The starting design is an antibody Fv directed at a DUF493 domain-containing protein from Gammaproteobacteria. All structures and binding effects described here are predicted by computation; none was measured in a laboratory.

Target: MARKTDASQDTLLEFPCDYPVKVFGGNTPDFTRHVRDLLAPIIGVVADDAVDTRMSKGNRYLAVTIRFEATSKDQVDAVYEALTADTRVVMAL

Starting design: VH: QVQLVQSGPEVKKPGTSMKISCKASGFIFTDLIIQWVRQARGQRLEWIGWIKISNGETNYAQKFQERVTITRDMSTSTAYMELSSLRSEDTAVYYCAAEYYSSYILEYWGQGTLVTVSS VL: DIQMTQSPSSLSASVGDRVTITCRASQSSLLLVNWYQQKPGRAPKLLIYADEYLQSGVPSRFSGSGSGTDFTLTISSLQPEDFATYYCQQGSSSPWTFGQGTKLEIK

Predicted starting complex, target first:
Amino acid sequence: MARKTDASQDTLLEFPCDYPVKVFGGNTPDFTRHVRDLLAPIIGVVADDAVDTRMSKGNRYLAVTIRFEATSKDQVDAVYEALTADTRVVMAL
Amino acid sequence: QVQLVQSGPEVKKPGTSMKISCKASGFIFTDLIIQWVRQARGQRLEWIGWIKISNGETNYAQKFQERVTITRDMSTSTAYMELSSLRSEDTAVYYCAAEYYSSYILEYWGQGTLVTVSS
Amino acid sequence: DIQMTQSPSSLSASVGDRVTITCRASQSSLLLVNWYQQKPGRAPKLLIYADEYLQSGVPSRFSGSGSGTDFTLTISSLQPEDFATYYCQQGSSSPWTFGQGTKLEIK
Repeated sequence: MARKTDASQDTLLEFPCDYPVKVFGGNTPDFTRHVRDLLAPIIGVVADDAVDTRMSKGNRYLAVTIRFEATSKDQVDAVYEALTADTRVVMAL
Repeated sequence: QVQLVQSGPEVKKPGTSMKISCKASGFIFTDLIIQWVRQARGQRLEWIGWIKISNGETNYAQKFQERVTITRDMSTSTAYMELSSLRSEDTAVYYCAAEYYSSYILEYWGQGTLVTVSS
Repeated sequence: DIQMTQSPSSLSASVGDRVTITCRASQSSLLLVNWYQQKPGRAPKLLIYADEYLQSGVPSRFSGSGSGTDFTLTISSLQPEDFATYYCQQGSSSPWTFGQGTKLEIK
């Protein structure tokens, strides 16, 4: 599977691999927890240090990055399907 | 290396159809949405439509709804855009672009295909 | 439909100048805006995604921000290779819309 955000390093992923998913949504106190809860059925509960939250310069949105061990293409597909279906997720990378 | 390679330029008469191919190399094709946009000389980029490769679902801008068909061929990792009932106003460079998983980002672009419609 | 209006439509600037291009959305909503550079005869190239994230391989003199309905692209020190047309794009609301472009010319 090719990476979306780094064309110069686009190679097919071999599973298992360390996979960072970045999720954008509105700046609310519960958004990071919302994303963790949304993905937990698919990737399990990840350690707190595998989750990074960054506020946009204008304070309008949060960017939540979750690193997990991806075990298959089907798992990664399921992650993006859940994110795409969620109304609070504005963009996922 | 990932790459989108489009078919070559076409010269068409009004009232005919044209069909552009967009071959995706180095991608996991089923991860993609292939977006189609065009640009007439000196004009802004204009969105035409997309196809979700995994299931074949399409969405077309209302302006093109009656004339455009976007398809995919899984065996060759190629998307196609066909525009019928061509008019001189359809003269433009047509681009395909790859979007991962509904990211809303056009990260990878084909080289463009000039379609000229003239009598 | 969300219209994206860019300003200015064109500008001339010198090497070393700081340049700011703006894009305004016609509706107030939570939008994330991408920025593309297009040189003559070439496909557009992604510069900035999600308002402020720099695409890999893009020089750090490019930056972006957004607040309310106003989005900006800034080039901190203009270089000769930066002459191009710049487009903003929103994809958060269907249909996807691009700004009309800003043509940047080097004096």

Binder residues are marked HC (heavy chain) or LC (light chain), and unmarked residues are the target's. Numbering is sequential along each chain.

The heavy chain lies against the target's N-terminal stretch and the helix carrying Lys73, Asp77 and Tyr80. The light chain covers the strands around Phe24 and Met91 and reaches toward Arg54 and Lys57.

## Trial 1: LC 51 and 52

What does LC p.Asp51Phe/p.Glu52Leu do? It ranks far lower, with no reliable pose. LC Asp51 only grazed Tyr61, but LC Glu52 formed a salt bridge with Arg54 and hydrogen-bonded to the Lys57 backbone. Two greasy side chains probably suit this basic patch poorly.

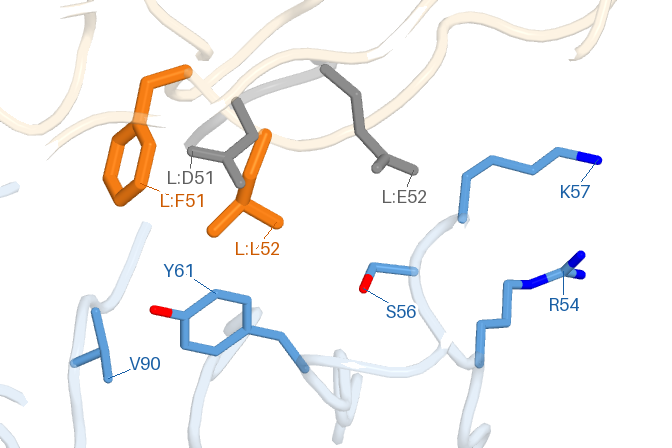
LC p.Asp51Phe/p.Glu52Leu near Arg54, Lys57 and Tyr61, with old side chains gray, new ones orange and target residues blue. Dashes in these pictures mark polar contacts in a single prediction; the description keeps to bonds found in a majority of the models.

## Trial 2: HC 101

How does HC p.Tyr101Arg fare? It ranks higher and becomes the parent sequence. Arginine still packs against Asp77 and Tyr80, and turns a hydrogen bond with Asp77 into a salt bridge. That pairing seems to outweigh the nearby positive charge of Lys73.

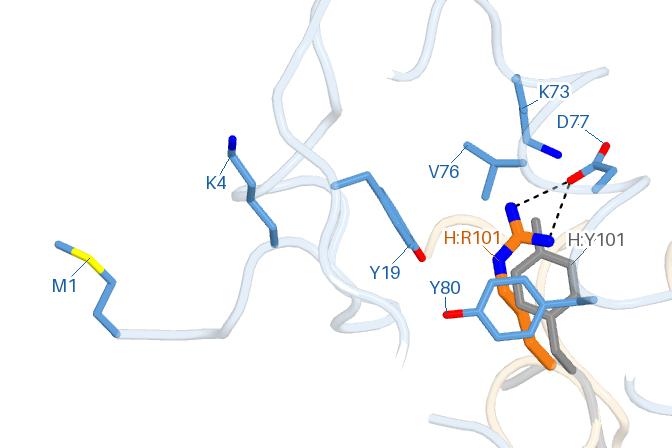
HC p.Tyr101Arg with Lys73, Asp77 and Tyr80.

## Trial 3: HC 102

What comes of HC p.Ser102Tyr? It underperforms in silico, so the parent sequence stays. Like the serine, the ring rests only on Thr84, while HC Ile28 loses touch with Ser8. In this setting the added bulk finds no new partner.

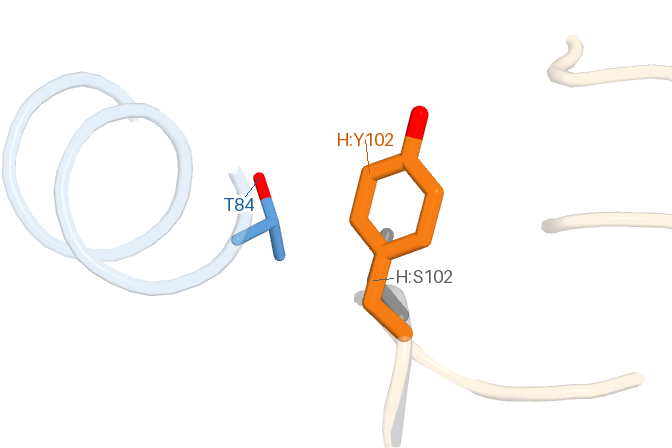
HC p.Ser102Tyr beside Thr84.

## Trial 4: HC 26 and 101

Where does HC p.Gly26His/p.Arg101Tyr land? Lower than the parent sequence. The backbone hydrogen bond from HC Gly26 to Gln9 disappears, and tyrosine offers Asp77 a hydrogen bond in place of a salt bridge. Either loss could contribute.

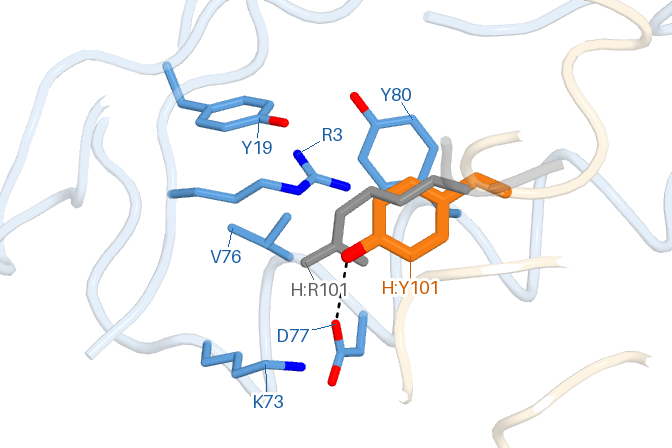
HC p.Arg101Tyr among Lys73, Asp77 and Tyr80.

## Trial 5: HC 103 and LC 30

What happens with HC p.Ser103Phe/LC p.Leu30Ser? The pair ranks lower. Where serine made little contact, phenylalanine packs against Leu83, Thr84, Val89, Met91 and Ala92. However, LC 30 loosens its hold on Val90, the pose shifts, and CDR-H1 loses backbone hydrogen bonds to Ala7 and Gln9.

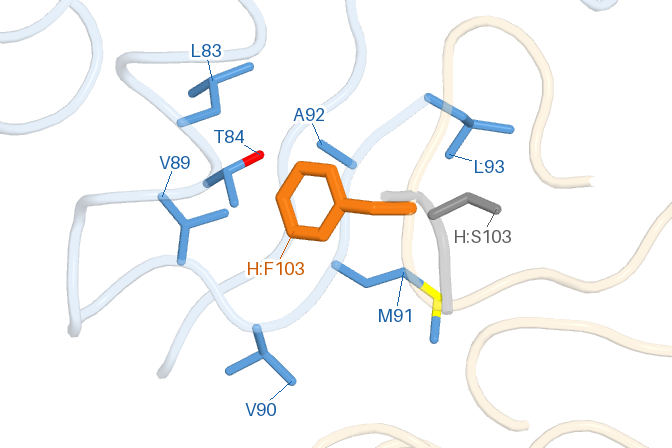
HC p.Ser103Phe with Leu83, Val89, Met91 and Ala92.

## Trial 6: HC 103 and 105

How does HC p.Ser103Val/p.Ile105Tyr compare? It underperforms by a wide margin in silico. Both new CDR-H3 side chains lean on Leu93, but the contact from HC Ile105 to Met91 is gone, as are those CDR-H1 hydrogen bonds. The larger residues may crowd the loop.

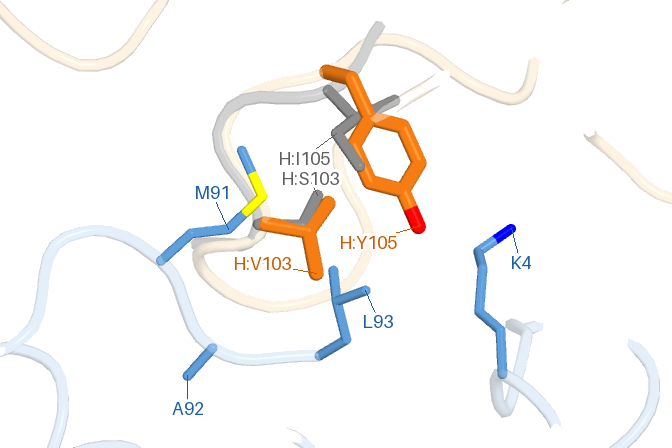
HC p.Ser103Val/p.Ile105Tyr near Met91 and Leu93.

## Trial 7: HC 54 and LC 31

What is the effect of HC p.Ser54Lys/LC p.Leu31Tyr? The pair outperforms the parent sequence in silico and replaces it. In CDR-H2, a serine without a steady partner becomes a lysine bridging to Asp77 and Glu81 on the helix. LC 31 keeps its backbone hydrogen bond to Arg60. The new charge pairs are a plausible cause, though neither mutation is tested alone.

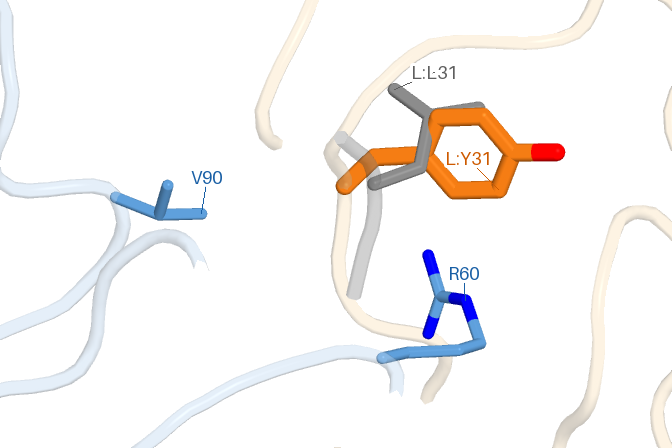
LC p.Leu31Tyr with Arg60 and Val90.

## Trial 8: HC 27 and LC 52

How does HC p.Phe27Leu/LC p.Glu52Gly turn out? It ranks much lower. HC 27 lets go of Ala7, and the pose shifts. Glycine at LC 52 keeps none of the glutamate's contacts with Arg54, Ser56 and Lys57, again suggesting that this acid anchors the light chain.

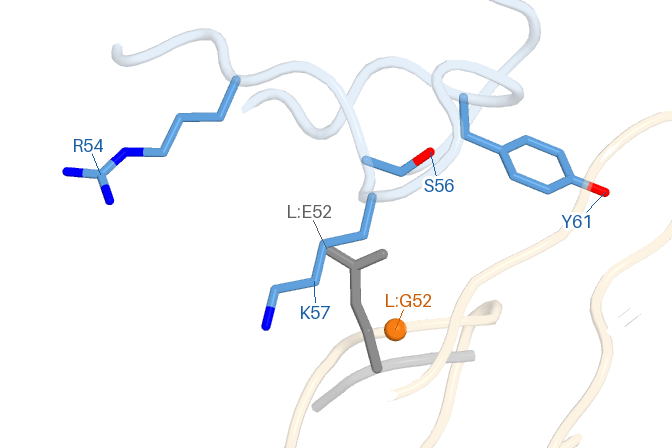
LC p.Glu52Gly near Arg54, Ser56 and Lys57.

## Trial 9: HC 28 and LC 34

What does HC p.Ile28His/LC p.Asn34Ser bring? It ranks about level and is not kept. Histidine packs against Thr11 and Lys73 as isoleucine did, and LC 34 gives up only a glancing contact with Met91. HC Ile105 also leaves Met91 and Leu93, at no evident net cost.

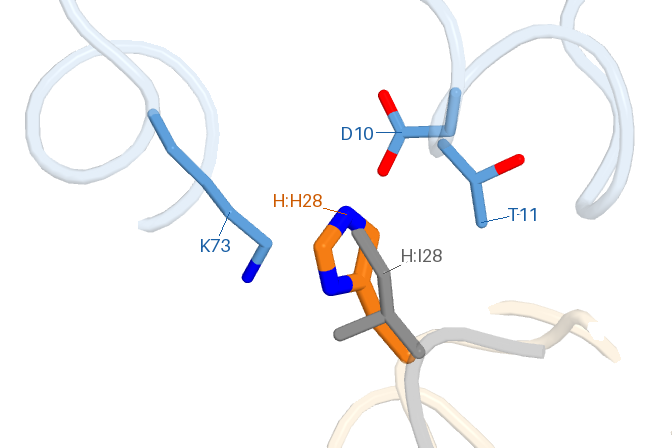
HC p.Ile28His with Asp10, Thr11 and Lys73.

## Trial 10: HC 54 and 100

Where does HC p.Lys54Asn/p.Tyr100His rank? Below the parent sequence. Neutral asparagine loses the salt bridges to Asp77 and Glu81. The smaller ring at HC 100 still hydrogen-bonds to Asp10 and touches Ala7, but no longer packs on Asp6 or Asp10. Both changes may matter.

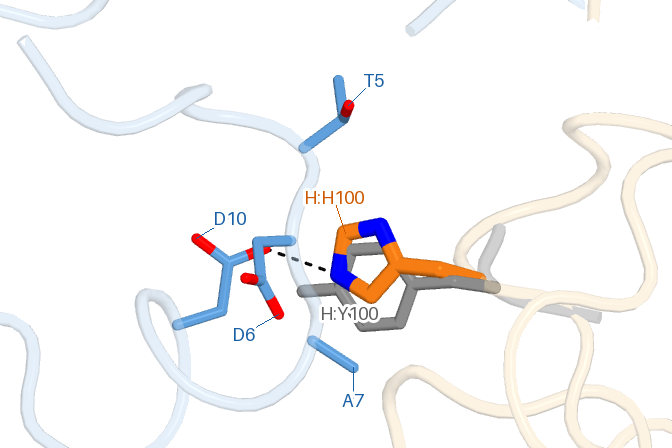
HC p.Tyr100His beside Asp6, Ala7 and Asp10.

## Trial 11: LC 34 and 49

What follows from LC p.Asn34Arg/p.Tyr49Asp? The design ranks far lower and has no dependable pose. The framework residue LC Tyr49 had packed against Lys4 and Leu93, while LC Asn34 just brushed Met91. Placing two charges beside this largely hydrophobic surface is probably costly.

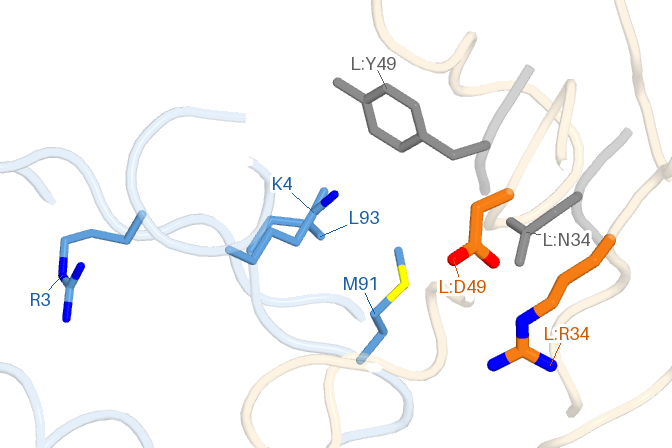
LC p.Asn34Arg/p.Tyr49Asp near Lys4, Met91 and Leu93.

## Trial 12: HC 104

What about HC p.Tyr104Arg? Its rank is essentially unchanged, and the parent sequence stands. Tyrosine packed against Val90 and Met91. Arginine keeps Val90 and hydrogen-bonds to its backbone but leaves Met91, apparently an even trade.

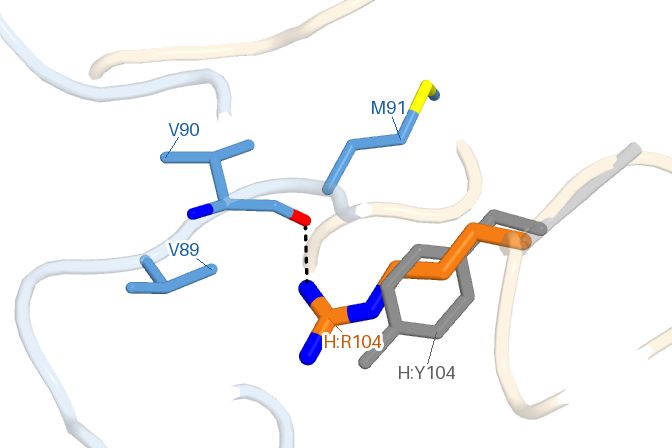
HC p.Tyr104Arg with Val89, Val90 and Met91.

## Trial 13: LC 49 and 52

How does LC p.Tyr49His/p.Glu52Tyr perform? It underperforms badly in silico, and no trustworthy pose emerges. The mutations shrink the ring that lay on Lys4 and Leu93 and remove the charge paired with Arg54. Both positions have featured in steep drops before, so the blame cannot be divided.

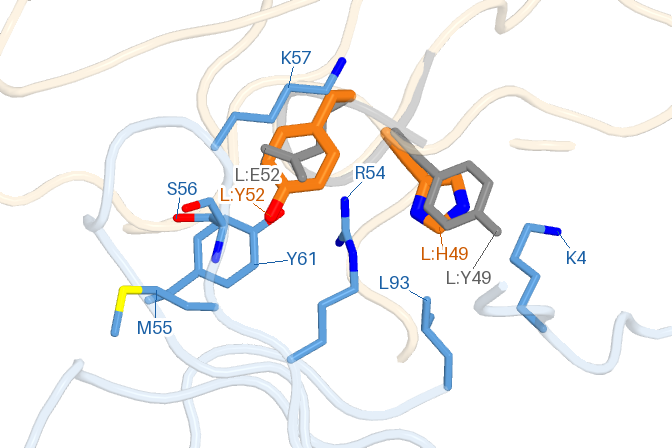
LC p.Tyr49His/p.Glu52Tyr laid onto the parent sequence's pose, near Lys4, Arg54, Lys57 and Leu93.

## Trial 14: HC 28 and 101

What does HC p.Ile28Thr/p.Arg101Tyr yield? A design that ranks lower. Threonine holds Lys73 but loses Thr11. HC Arg101 by now forms salt bridges with both Asp10 and Asp77, and tyrosine's packing and hydrogen bond to Asp77 seem a poor substitute.

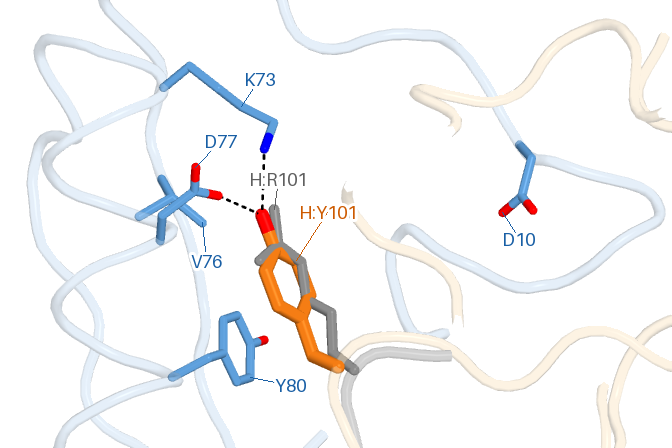
HC p.Arg101Tyr with Asp10, Asp77 and Tyr80.

## Trial 15: HC 103

How does HC p.Ser103Tyr do? It underperforms in silico. Unlike serine, tyrosine packs against Thr84, Val89, Met91 and Ala92, and its backbone hydrogen-bonds to that of Ala92. Those gains do not explain the drop, but distant losses might: HC Val2 leaves Ser8 and HC Ile28 leaves Thr11.

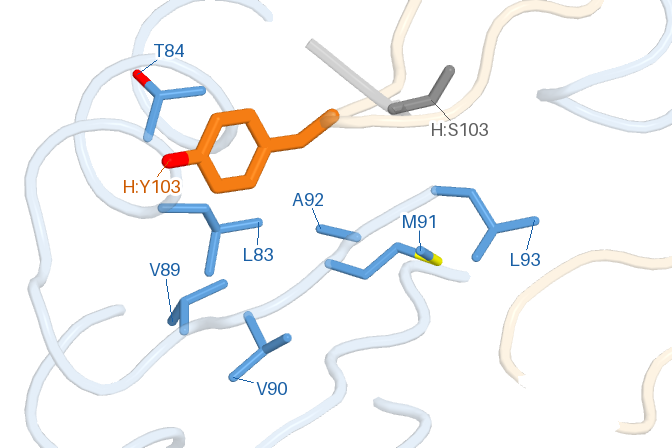
HC p.Ser103Tyr with Thr84, Val89, Met91 and Ala92.

## Trial 16: HC 102 and 104

What happens when HC p.Ser102Tyr/p.Tyr104Arg are combined? They outperform the parent sequence in silico and are carried forward. HC 102 goes from skimming Thr84 to packing against Leu83, Thr84 and Val89 through Ala92, with hydrogen bonds to the Val89 and Ala92 backbones. HC 104 keeps Met91 and releases Val90. Nearby, HC Ser103 pairs with the Ala92 backbone, and HC Lys52 takes over Glu81 from HC Lys54.

Neither mutation helped alone, although the tyrosine was tried on an earlier parent sequence. Replacing the ring at HC 104 may let the loop seat one at HC 102.

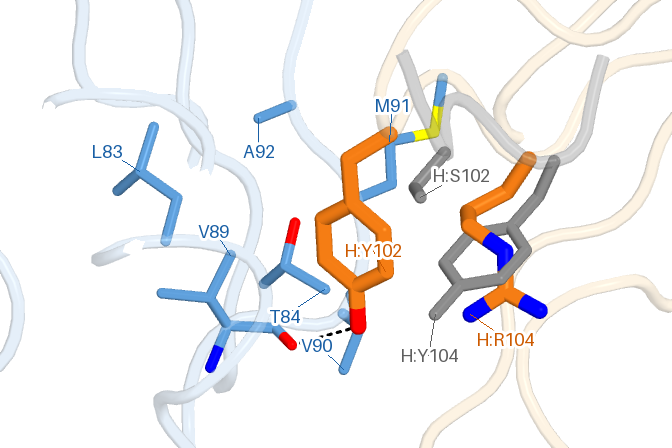
HC p.Ser102Tyr/p.Tyr104Arg with Leu83, Thr84 and Val89 through Ala92.

## Trial 17: HC 31 and 101

What is the result of HC p.Asp31Gly/p.Arg101Gly? It ranks far lower and is dropped. Neither glycine holds a steady contact. The salt bridge from HC Asp31 to Lys73 vanishes, along with the links from HC Arg101 to Asp10, Asp77 and Tyr80. Two glycines may also make the loops floppier.

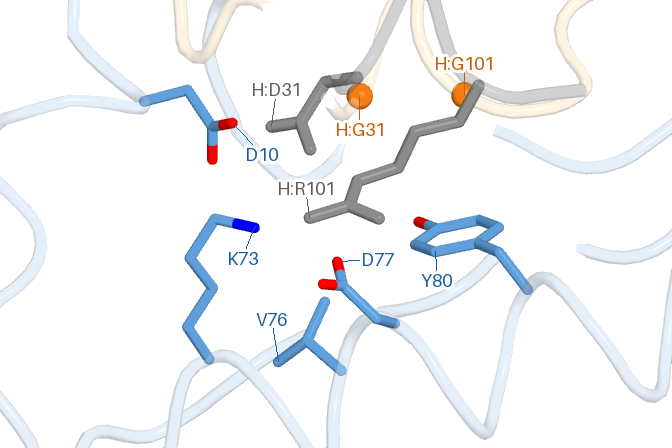
HC p.Asp31Gly/p.Arg101Gly near Asp10, Lys73, Asp77 and Tyr80.

## The resulting design

The best design comes from trial 16 and carries HC p.Ser54Lys/p.Tyr101Arg/p.Ser102Tyr/p.Tyr104Arg with LC p.Leu31Tyr. It ranks far higher than the start, and its interface is predicted with confidence.

Final design: VH: QVQLVQSGPEVKKPGTSMKISCKASGFIFTDLIIQWVRQARGQRLEWIGWIKIKNGETNYAQKFQERVTITRDMSTSTAYMELSSLRSEDTAVYYCAAEYRYSRILEYWGQGTLVTVSS VL: DIQMTQSPSSLSASVGDRVTITCRASQSSLYLVNWYQQKPGRAPKLLIYADEYLQSGVPSRFSGSGSGTDFTLTISSLQPEDFATYYCQQGSSSPWTFGQGTKLEIK

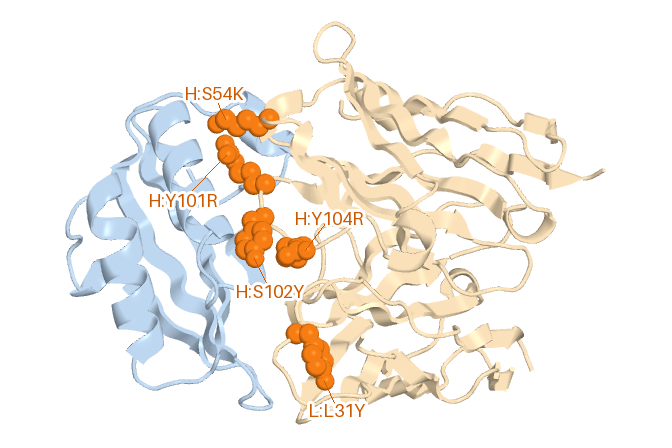
The final complex, with the target pale blue, the binder pale orange and side chains that differ from the start as orange spheres.

## What the target wants

The predictions favor matching each patch's charge. Acidic Asp10, Asp77 and Glu81 are met by HC Arg101, HC Lys54 and HC Lys52, while HC Asp31 pairs with Lys73. On the basic side, LC Glu52 meets Arg54 and LC Asp51 meets Arg60.

For the hydrophobic surface, they favor tyrosine at HC 102, together with arginine at HC 104, filling the patch from Leu83 to Ala92. LC Leu30, LC Leu32, LC Tyr49 and LC Tyr53 cover Phe24, Val90, Met91 and Leu93, and HC Tyr100 lies along the N-terminal stretch.

They disfavor enlarging HC Ser103, even when that adds contacts, and removing the positive charge at HC 101. Every variant replacing LC Glu52 or LC Tyr49 ranks far lower, always alongside a second mutation, so both are best left in place.